# Fitting a minibinder to the surface loops of a methyltransferase

A site made largely of loops poses an awkward chemical problem. Its exposed backbone and polar side chains are already well served by water, so a binder has to replace the hydrogen bonds it displaces while finding enough nonpolar surface to bury. Here the site belonged to a bacterial methyltransferase type 11 domain-containing protein, and the binder was a helical miniprotein of 68 residues.

Target sequence: MTGKLHWEQIYGTKAPDSVSWYAPHLVESLGYIEKTGAPKSAAILDVGGGESTLVDDLLNAGYDNVAVLDLSETALQVSKRRLGSRADGVRWLAADVLRHSFTPHSIDVWHDRAVFHFLTSSADRDAYVQQVLRTLKPGGHCIVGTFGPAGPERCSGLPVQRYDAGDLHGEFGGRFQLLEHSVSTHITPWGSEQQFVYCYCRLEH

Starting binder sequence: SAAEEIKKIFEQEAFSGVDTMRKYVSKELSKRFGVSEKEVLELAKSLNAKGWKFLKNFTKAFLKKFLN

Predicted structure:
């Protein structure tokens, strides 16, 4: 709840391309989603995808079963306006990932960039992982990007948990096979660097 | 080095905007290097913050003005 108000204020008062986490294209995320080999009809969930351009790139690549979840209705509205009529083919979920009632085993690809690392309590991290286990199909893919060890300690004044790949995978546990990991440098609109770590995992069958 | 310390201060937080960034870094640089927060903020405002070169240009200007 308090997180929702915080993000509504930011997205209600800031231009979408002025926040430090803005990228015109999420090339690492798109690359991992394509690497899954999932058909274009696969169910893809972008957790925290608010104003993100990932949905634009997914639609352009021919994926036609995309859902975007965010706490902030305002952030979702920014993406809807940008997409115009193309937004009608996307499922928009204004919800808390920890509390939303997902249909079990309904998602082929779970994608999260910069949401998981806000979960600084182990109880919240455990709840998140349970949501993934409930929602992701066996054999489905989970892609999570967080700030790495050299990345920011805080985002928008909120503390974050930074991860190397081993620690990040460790939060998800042995039911998730770590297929690949990477370190990526994001450049902010004013030229500072933000280190990201990505884990590309598959849920056991 | 002082340049590495400046870079670290810019990179400790993912800012929600240019004004938030300027205020934060001015306060932290003032504390770290013992210089006027107001003068650091004025320097940051005098440079174009809407470009990927801002950090590089600000660092050069800061070192020149405050640390010689």
């Amino acid at each position: 709840m308090t997180g929702k108000l915080h993000w509504e204020q930011i997205y209600g008062t800031k231009a979408p391309d002025s926040v430090s986490w803005y990228a015109p294209h999420l090339v690492e995320s798109l690359g991992y989603i394509e690497k899954t080999g999932a058909p274009k009809s696969a169910a893809i969930l972008d957790v925290g995808g608010g104003e993100s351009t990932l949905v634009d790139d997914l639609l352009n690549a021919g994926y036609d079963n995309v859902a975007v979840l965010d706490l902030s209705e305002t952030a979702l509205q920014v993406s809807k306006r940008r997409l115009g009529s193309r937004a009608d083919g996307v499922r928009w979920l204004a919800a808390d990932v920890l509390r939303h009632s997902f249909t079990p085993h309904s998602i082929d690809v779970w994608h999260d960039r910069a949401v998981f690392h806000f979960l600084t309590s182990s109880a919240d991290r455990d709840a998140y992982v349970q949501q993934v286990l409930r929602t992701l199909k066996p054999g489905g893919h989970c892609i999570v990007g967080t700030f790495g060890p050299a990345g920011p300690e805080r985002c928008s004044g909120l503390p974050v948990q930074r991860y190397d790949a081993g620690d990040l995978h460790g939060e998800f546990g042995g039911r998730f096979q770590l297929l690949e990991h990477s370190v990526s440098t994001h450049i902010t609109p004013w030229g500072s660097e933000q280190q990201f770590v990505y884990c590309y995992c598959r849920l056991e069958h | 080095s002082a340049a590495e310390e400046i870079k670290k201060i810019f990179e400790q937080e993912a800012f929600s905007g240019v004004d938030t960034m300027r205020k934060y870094v001015s306060k932290e640089l003032s504390k770290r290097f013992g210089v006027s927060e107001k003068e650091v903020l004025e320097l940051a405002k005098s440079l174009n913050a809407k470009g990927w070169k801002f950090l590089k240009n600000f660092t050069k200007a800061f070192l020149k003005k405050f640390l010689n």

All structures and binding effects described here were computed rather than measured. Each trial was compared with the parent sequence, meaning the best design up to that point.

## The binder loop after helix 1

The first trial made S16D, at a loop serine that rested against target Ile10. The variant ranked far better and became the parent sequence. Asp16 kept that contact, added packing against target Trp21 and Ser156, and hydrogen-bonded to Ser156. The carboxylate probably reached a partner that the shorter serine could not, outweighing a lost backbone hydrogen bond between binder Gln12 and target Arg154.

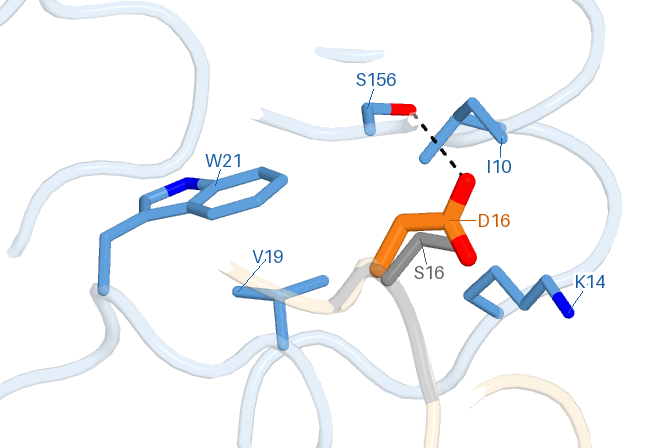
S16D is shown with the old side chain in gray, the new one in orange, and target Ile10, Lys14, Val19, Trp21 and Ser156 in blue. These views use one predicted model apiece and draw its polar contacts as dashes; some don't hold up in repeat predictions, and the text doesn't count them.

The second trial combined A14I with D16A, which removed that carboxylate. Binder Ala14 had nestled against target Phe147, Pro152 and Cys155, its backbone hydrogen-bonded to those of Arg154 and Ser156. The pair was predicted to impair binding severely, and no reliable bound structure emerged. Crowding by isoleucine and loss of the aspartate's contacts could both have contributed.

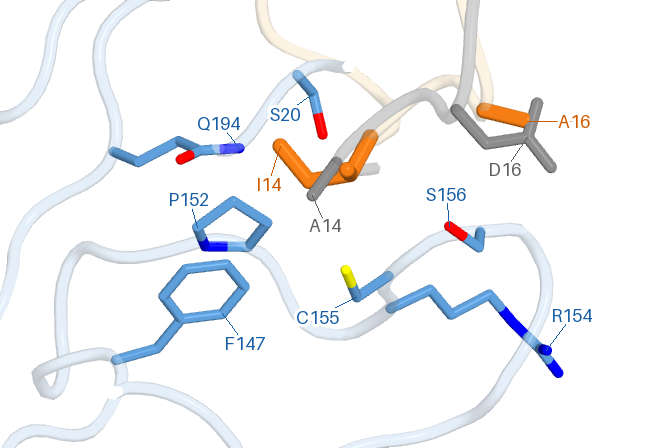
A14I and D16A are shown with target residues including Phe147, Pro152, Cys155 and Ser156.

A14N then changed the same enclosed alanine alone. It ranked far worse, again without a dependable placement on the target. The niche was probably too tight and too nonpolar for an amide.

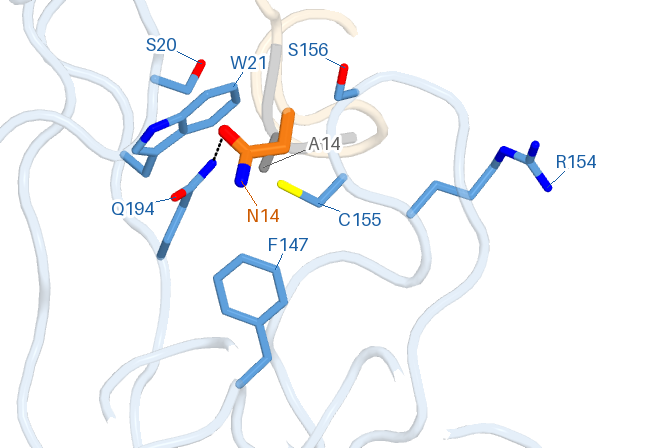
A14N is shown among target residues including Phe147, Arg154, Cys155 and Ser156.

## Helices beside the target strand

L55T altered a helix 4 leucine that lay against target Gly191 and Ser192 and shared a backbone hydrogen bond with Trp190. The change was predicted to be harmless but brought no gain, so leucine stayed. Threonine kept the backbone bond, added a hydrogen bond to the Trp190 backbone and gave up Ser192, which binder Phe10 now touched. Elsewhere, binder Glu11 lost its hydrogen bond to target Glu193, and binder Lys50 its salt bridge to target Asp17. Gains and losses may have cancelled.

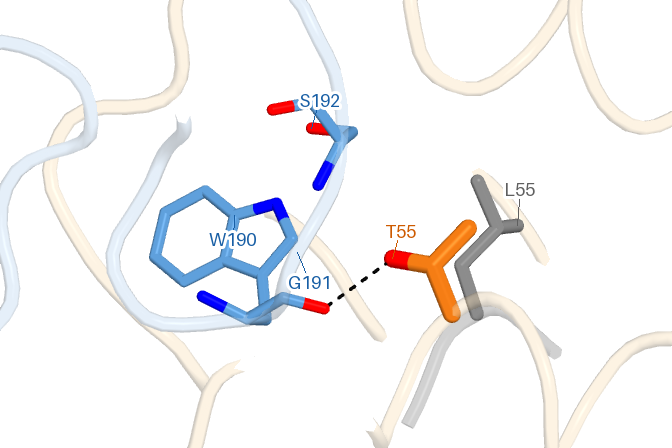
L55T is shown beside target Trp190, Gly191 and Ser192.

In helix 1, E11R reversed the charge of a glutamate that touched target Ser192 and Glu193, bonding to the latter's backbone despite their like charges. The variant ranked about the same and was not kept. Arg11 only grazed target Gly151, Pro152 and Glu193, and binder Lys7 lost its salt bridge to Glu193. Relief from repulsion was perhaps offset by the lost contacts.

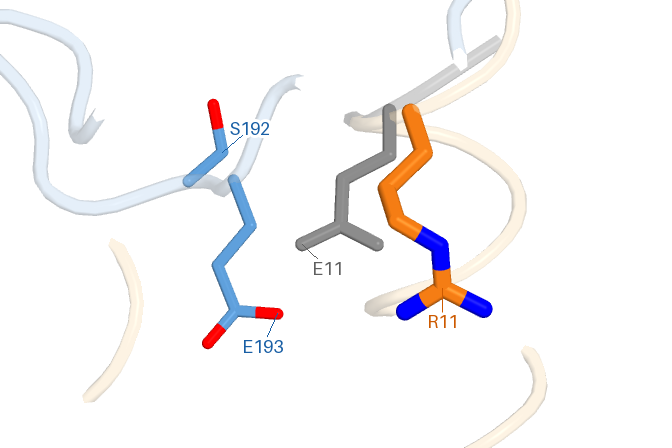
E11R is shown with target Ser192 and Glu193.

## The end of helix 1 and the adjoining loop

Q12G removed the side chain from a helix 1 residue whose contact was a backbone hydrogen bond to target Glu153. This was predicted to be very harmful. The bond survived, although binder Glu11 lost its hold on target Glu193. Glycine's flexibility may have frayed the helix where it led into the binding loop.

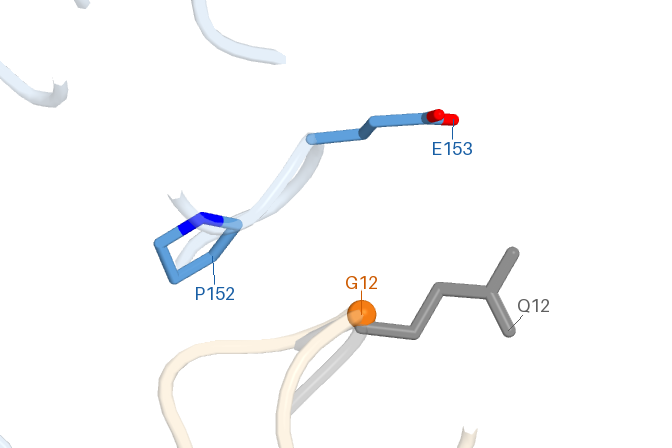
Q12G is shown next to target Pro152 and Glu153.

F10N replaced a helix 1 phenylalanine that only brushed target Trp190 and Ser192. It ranked far worse. Yet Asn10 hydrogen-bonded to both, and binder Asp16 gained a salt bridge to target Lys14, while binder Glu11 again let go of target Glu193. The contacts did not readily explain the result. The ring may have supported the binder's own fold, and new hydrogen bonds often barely repay the cost of shedding water.

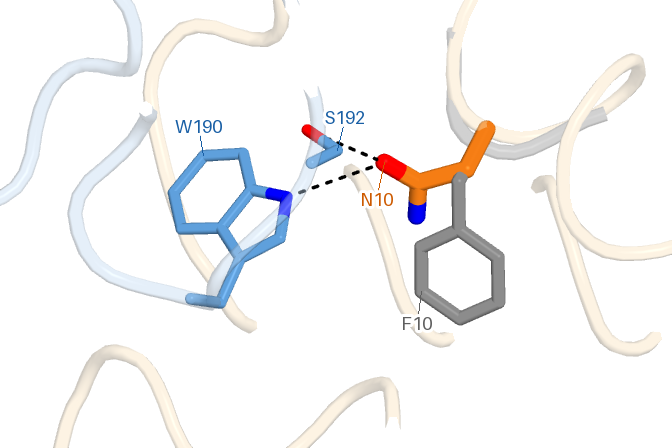
F10N is shown with target Trp190 and Ser192.

E13A shortened a loop glutamate that lay along target Arg154 and hydrogen-bonded to the backbone of Gly157. The change was predicted to impair binding greatly. Alanine made only glancing contact with target Pro152, Arg154 and Gln194, and binder Glu11 disengaged from target Glu193. Glutamate probably suited this spot by reaching the backbone while placing negative charge beside the arginine.

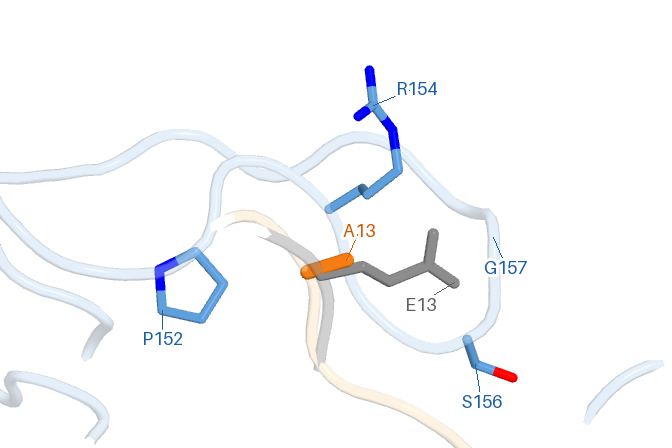
E13A is shown with target Pro152, Arg154, Ser156 and Gly157.

The next trial paired K7Q with F15W. Binder Lys7 had formed the salt bridge to target Glu193, while binder Phe15 leaned on target Trp190 and hydrogen-bonded through its backbone to target Ser20. This variant ranked far worse and could not be placed with confidence. The larger ring may not have fitted, but its effect could not be separated from that of the lost charge.

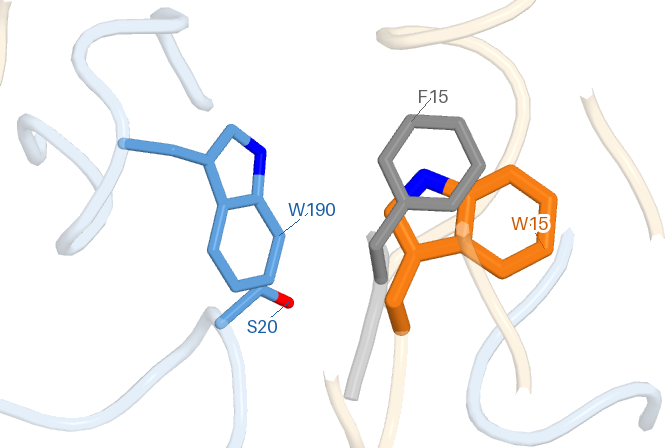
F15W is shown with target Ser20 and Trp190.

Q12M returned to the glutamine whose backbone bonded to target Glu153. Methionine was predicted to be harmful, though less so than glycine. The backbone bond persisted, so the contacts offered no explanation. Since methionine is comfortable in helices, glutamine's polarity may have mattered as well as its helical preference.

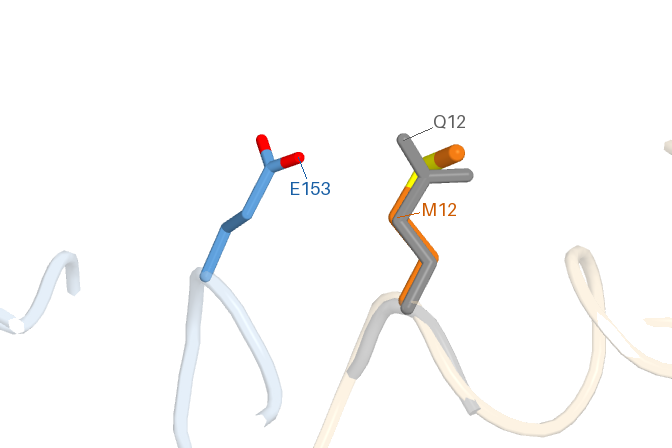
Q12M is shown beside target Glu153.

Q12I changed that glutamine again, together with G51M at a binder loop glycine that skimmed target Pro189, Trp190 and Gly191. The combination ranked far worse and gave no trustworthy complex. Beta-branched isoleucine could have strained the helix end, or methionine could have disturbed the other loop; the trial did not distinguish them.

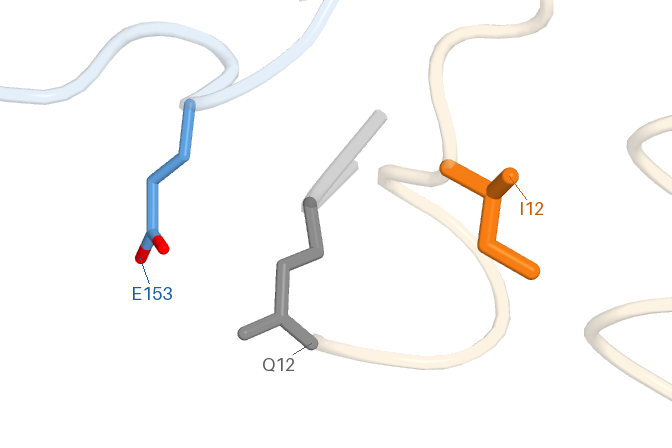
Q12I is shown near target Glu153, with the variant laid onto the parent sequence's pose.

E13N put a shorter, neutral amide in place of the glutamate that met target Arg154 and Gly157. Like alanine, it was predicted to be very harmful. Asn13 scarcely reached target Pro152 and Arg154, and the Gly157 bond was gone. Binder Lys7 and Glu11 also lost target Glu193, although binder Phe10 settled against target Trp190 and Ser192. Polarity alone apparently could not replace glutamate's length and charge.

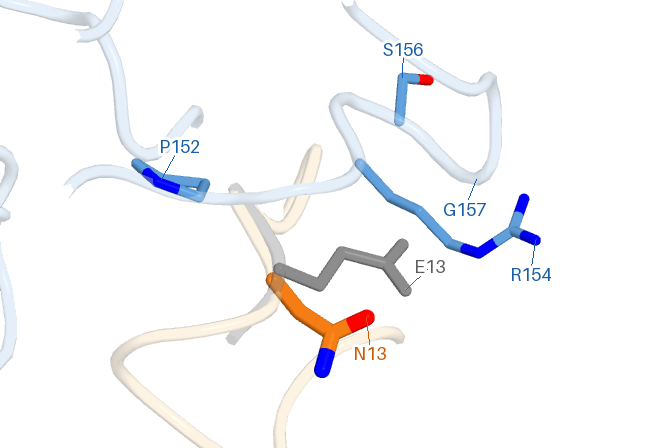
E13N is shown with target Pro152, Arg154, Ser156 and Gly157.

## Around target Trp190

W52P exchanged a binder loop tryptophan that lightly touched target Pro189, Trp190 and Gly191. It was predicted to improve binding and joined S16D in the parent sequence. Proline touched the same residues just as lightly, so the contacts did not account for the gain. Its ring may have steadied the loop leading into helix 4.

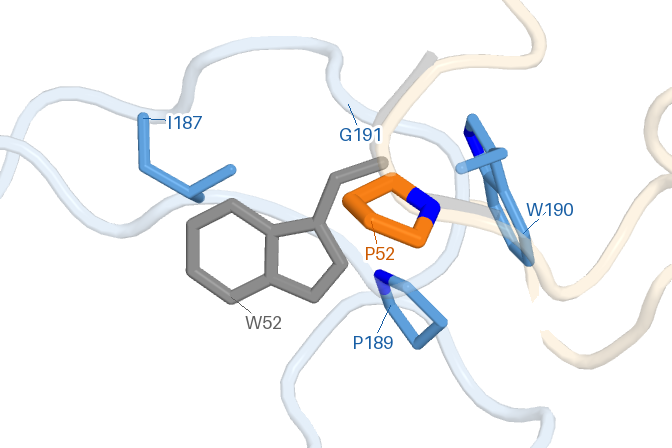
W52P is shown with target Ile187, Pro189, Trp190 and Gly191.

V18P and G51N came together. Binder Val18, in helix 2, had rested on target Trp190, and binder Gly51 had skirted target Pro189 through Gly191. The pair ranked better, and both were carried forward. Pro18 kept the Trp190 contact and added target Ser18, while Asn51 only grazed Pro189 and Trp190. Proline often suits the start of a helix, and asparagine can adopt turn conformations typical of glycine, but neither change could be credited alone.

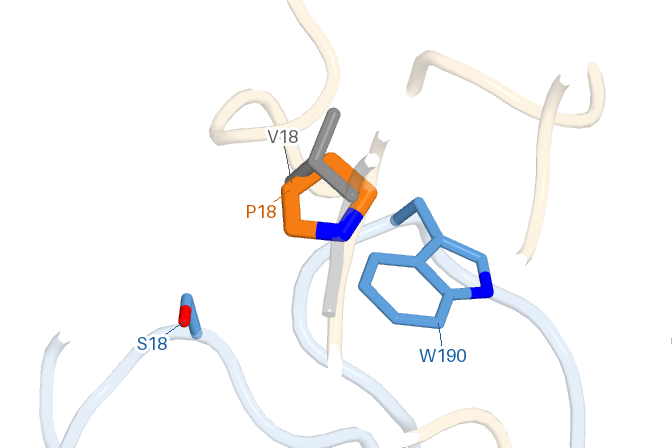
V18P is shown with target Ser18 and Trp190.

## Helix 1 and its loop revisited

E11R was tried on this updated parent sequence, where Glu11 still contacted target Ser192 and Glu193. Again it was predicted to leave binding about unchanged, and glutamate stayed. Arginine brushed target Gly151, Pro152 and Glu193, and binder Lys7 lost its salt bridge, suggesting the same trade as before.

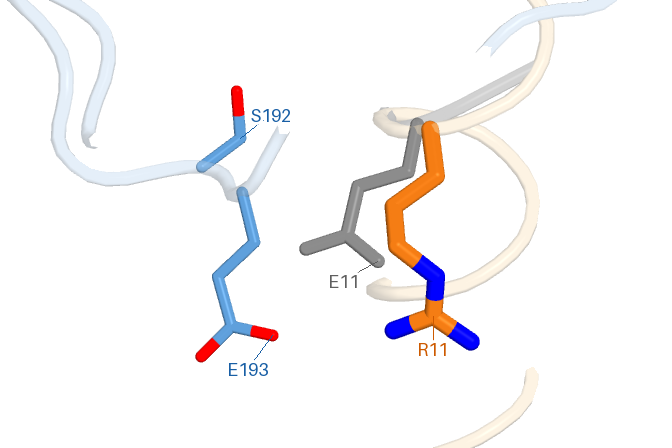
E11R is shown beside target Ser192 and Glu193.

A14G and F15H changed the alanine facing target Phe147, Pro152 and Cys155 and the phenylalanine lying on target Trp190. Together they ranked far worse. Both positions kept their backbone hydrogen bonds and His15 still met Trp190, but Gly14 lost the alanine's packing, and binder Glu11 lost its contact with target Ser192 and its bond to Glu193. An emptied niche, a looser loop and a more polar ring were all plausible causes.

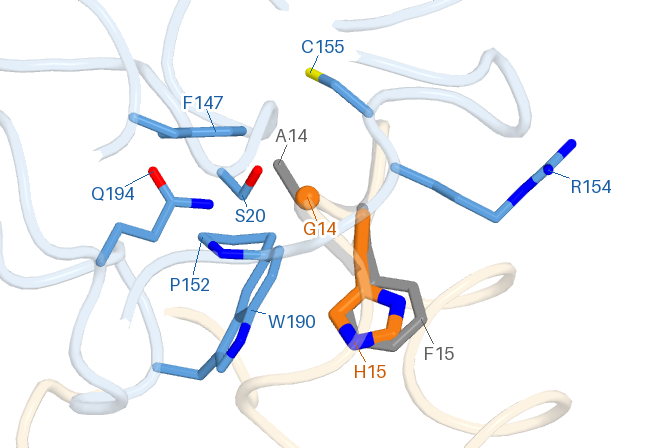
A14G and F15H are shown with target residues including Ser20, Phe147, Pro152, Cys155 and Trp190.

F10P replaced the helix 1 phenylalanine at the fringe of target Trp190 and Ser192. It was predicted to impair binding severely, and the binder's placement became uncertain. Proline probably disrupted the helix, besides removing the ring that the asparagine variant had also lacked.

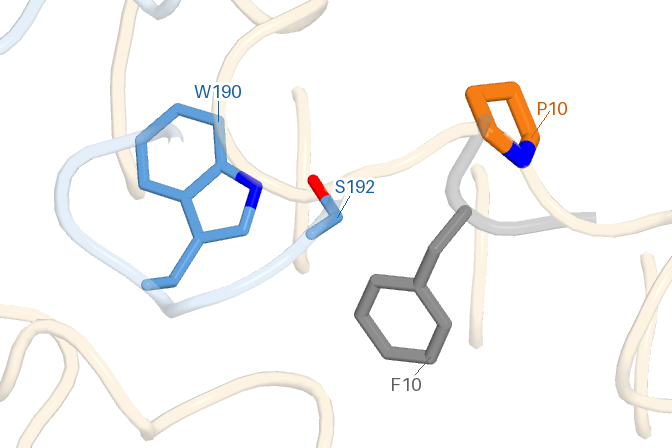
F10P is shown near target Trp190 and Ser192, with the variant laid onto the parent sequence's pose.

## The whole interface

The best design carried S16D, V18P, G51N and W52P. It ranked far better than the start, and its interface was predicted with confidence.

Final binder sequence: SAAEEIKKIFEQEAFDGPDTMRKYVSKELSKRFGVSEKEVLELAKSLNAKNPKFLKNFTKAFLKKFLN

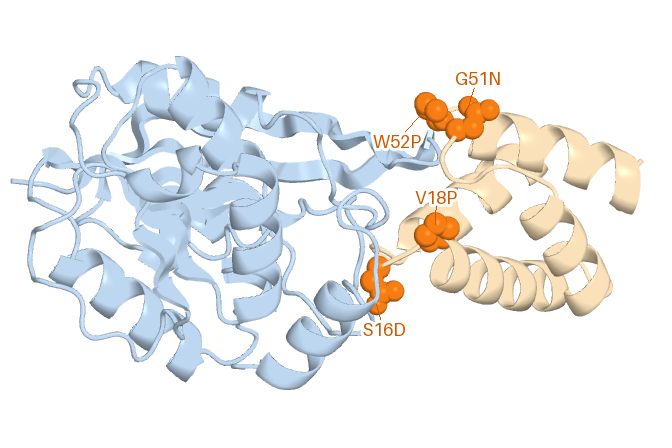
The final complex is shown with the target in pale blue, the binder in pale orange and the side chains that differ from the start as orange spheres.

The predictions favored a binder loop, residues 13 to 16, that paired its backbone with the target's and carried closely fitted side chains. That meant a long acid at 13 beside target Arg154, alanine at 14 against target Phe147, Pro152 and Cys155, and aspartate at 16, which in the final model engaged target Ser156 and Lys14. Nonpolar binder residues Phe15, Pro18, Met21 and Phe54 gathered around target Trp190, whose backbone bonded to that of binder Leu55.

The predictions also preferred binder Phe10, Gln12 and Pro52 despite their sparse side-chain contacts with the target, and tolerated arginine at 11 and threonine at 55. They argued against resizing Ala14, replacing Glu13 with a short neutral residue, putting glycine or proline near the end of helix 1, and trading the Phe10 ring for extra hydrogen bonds.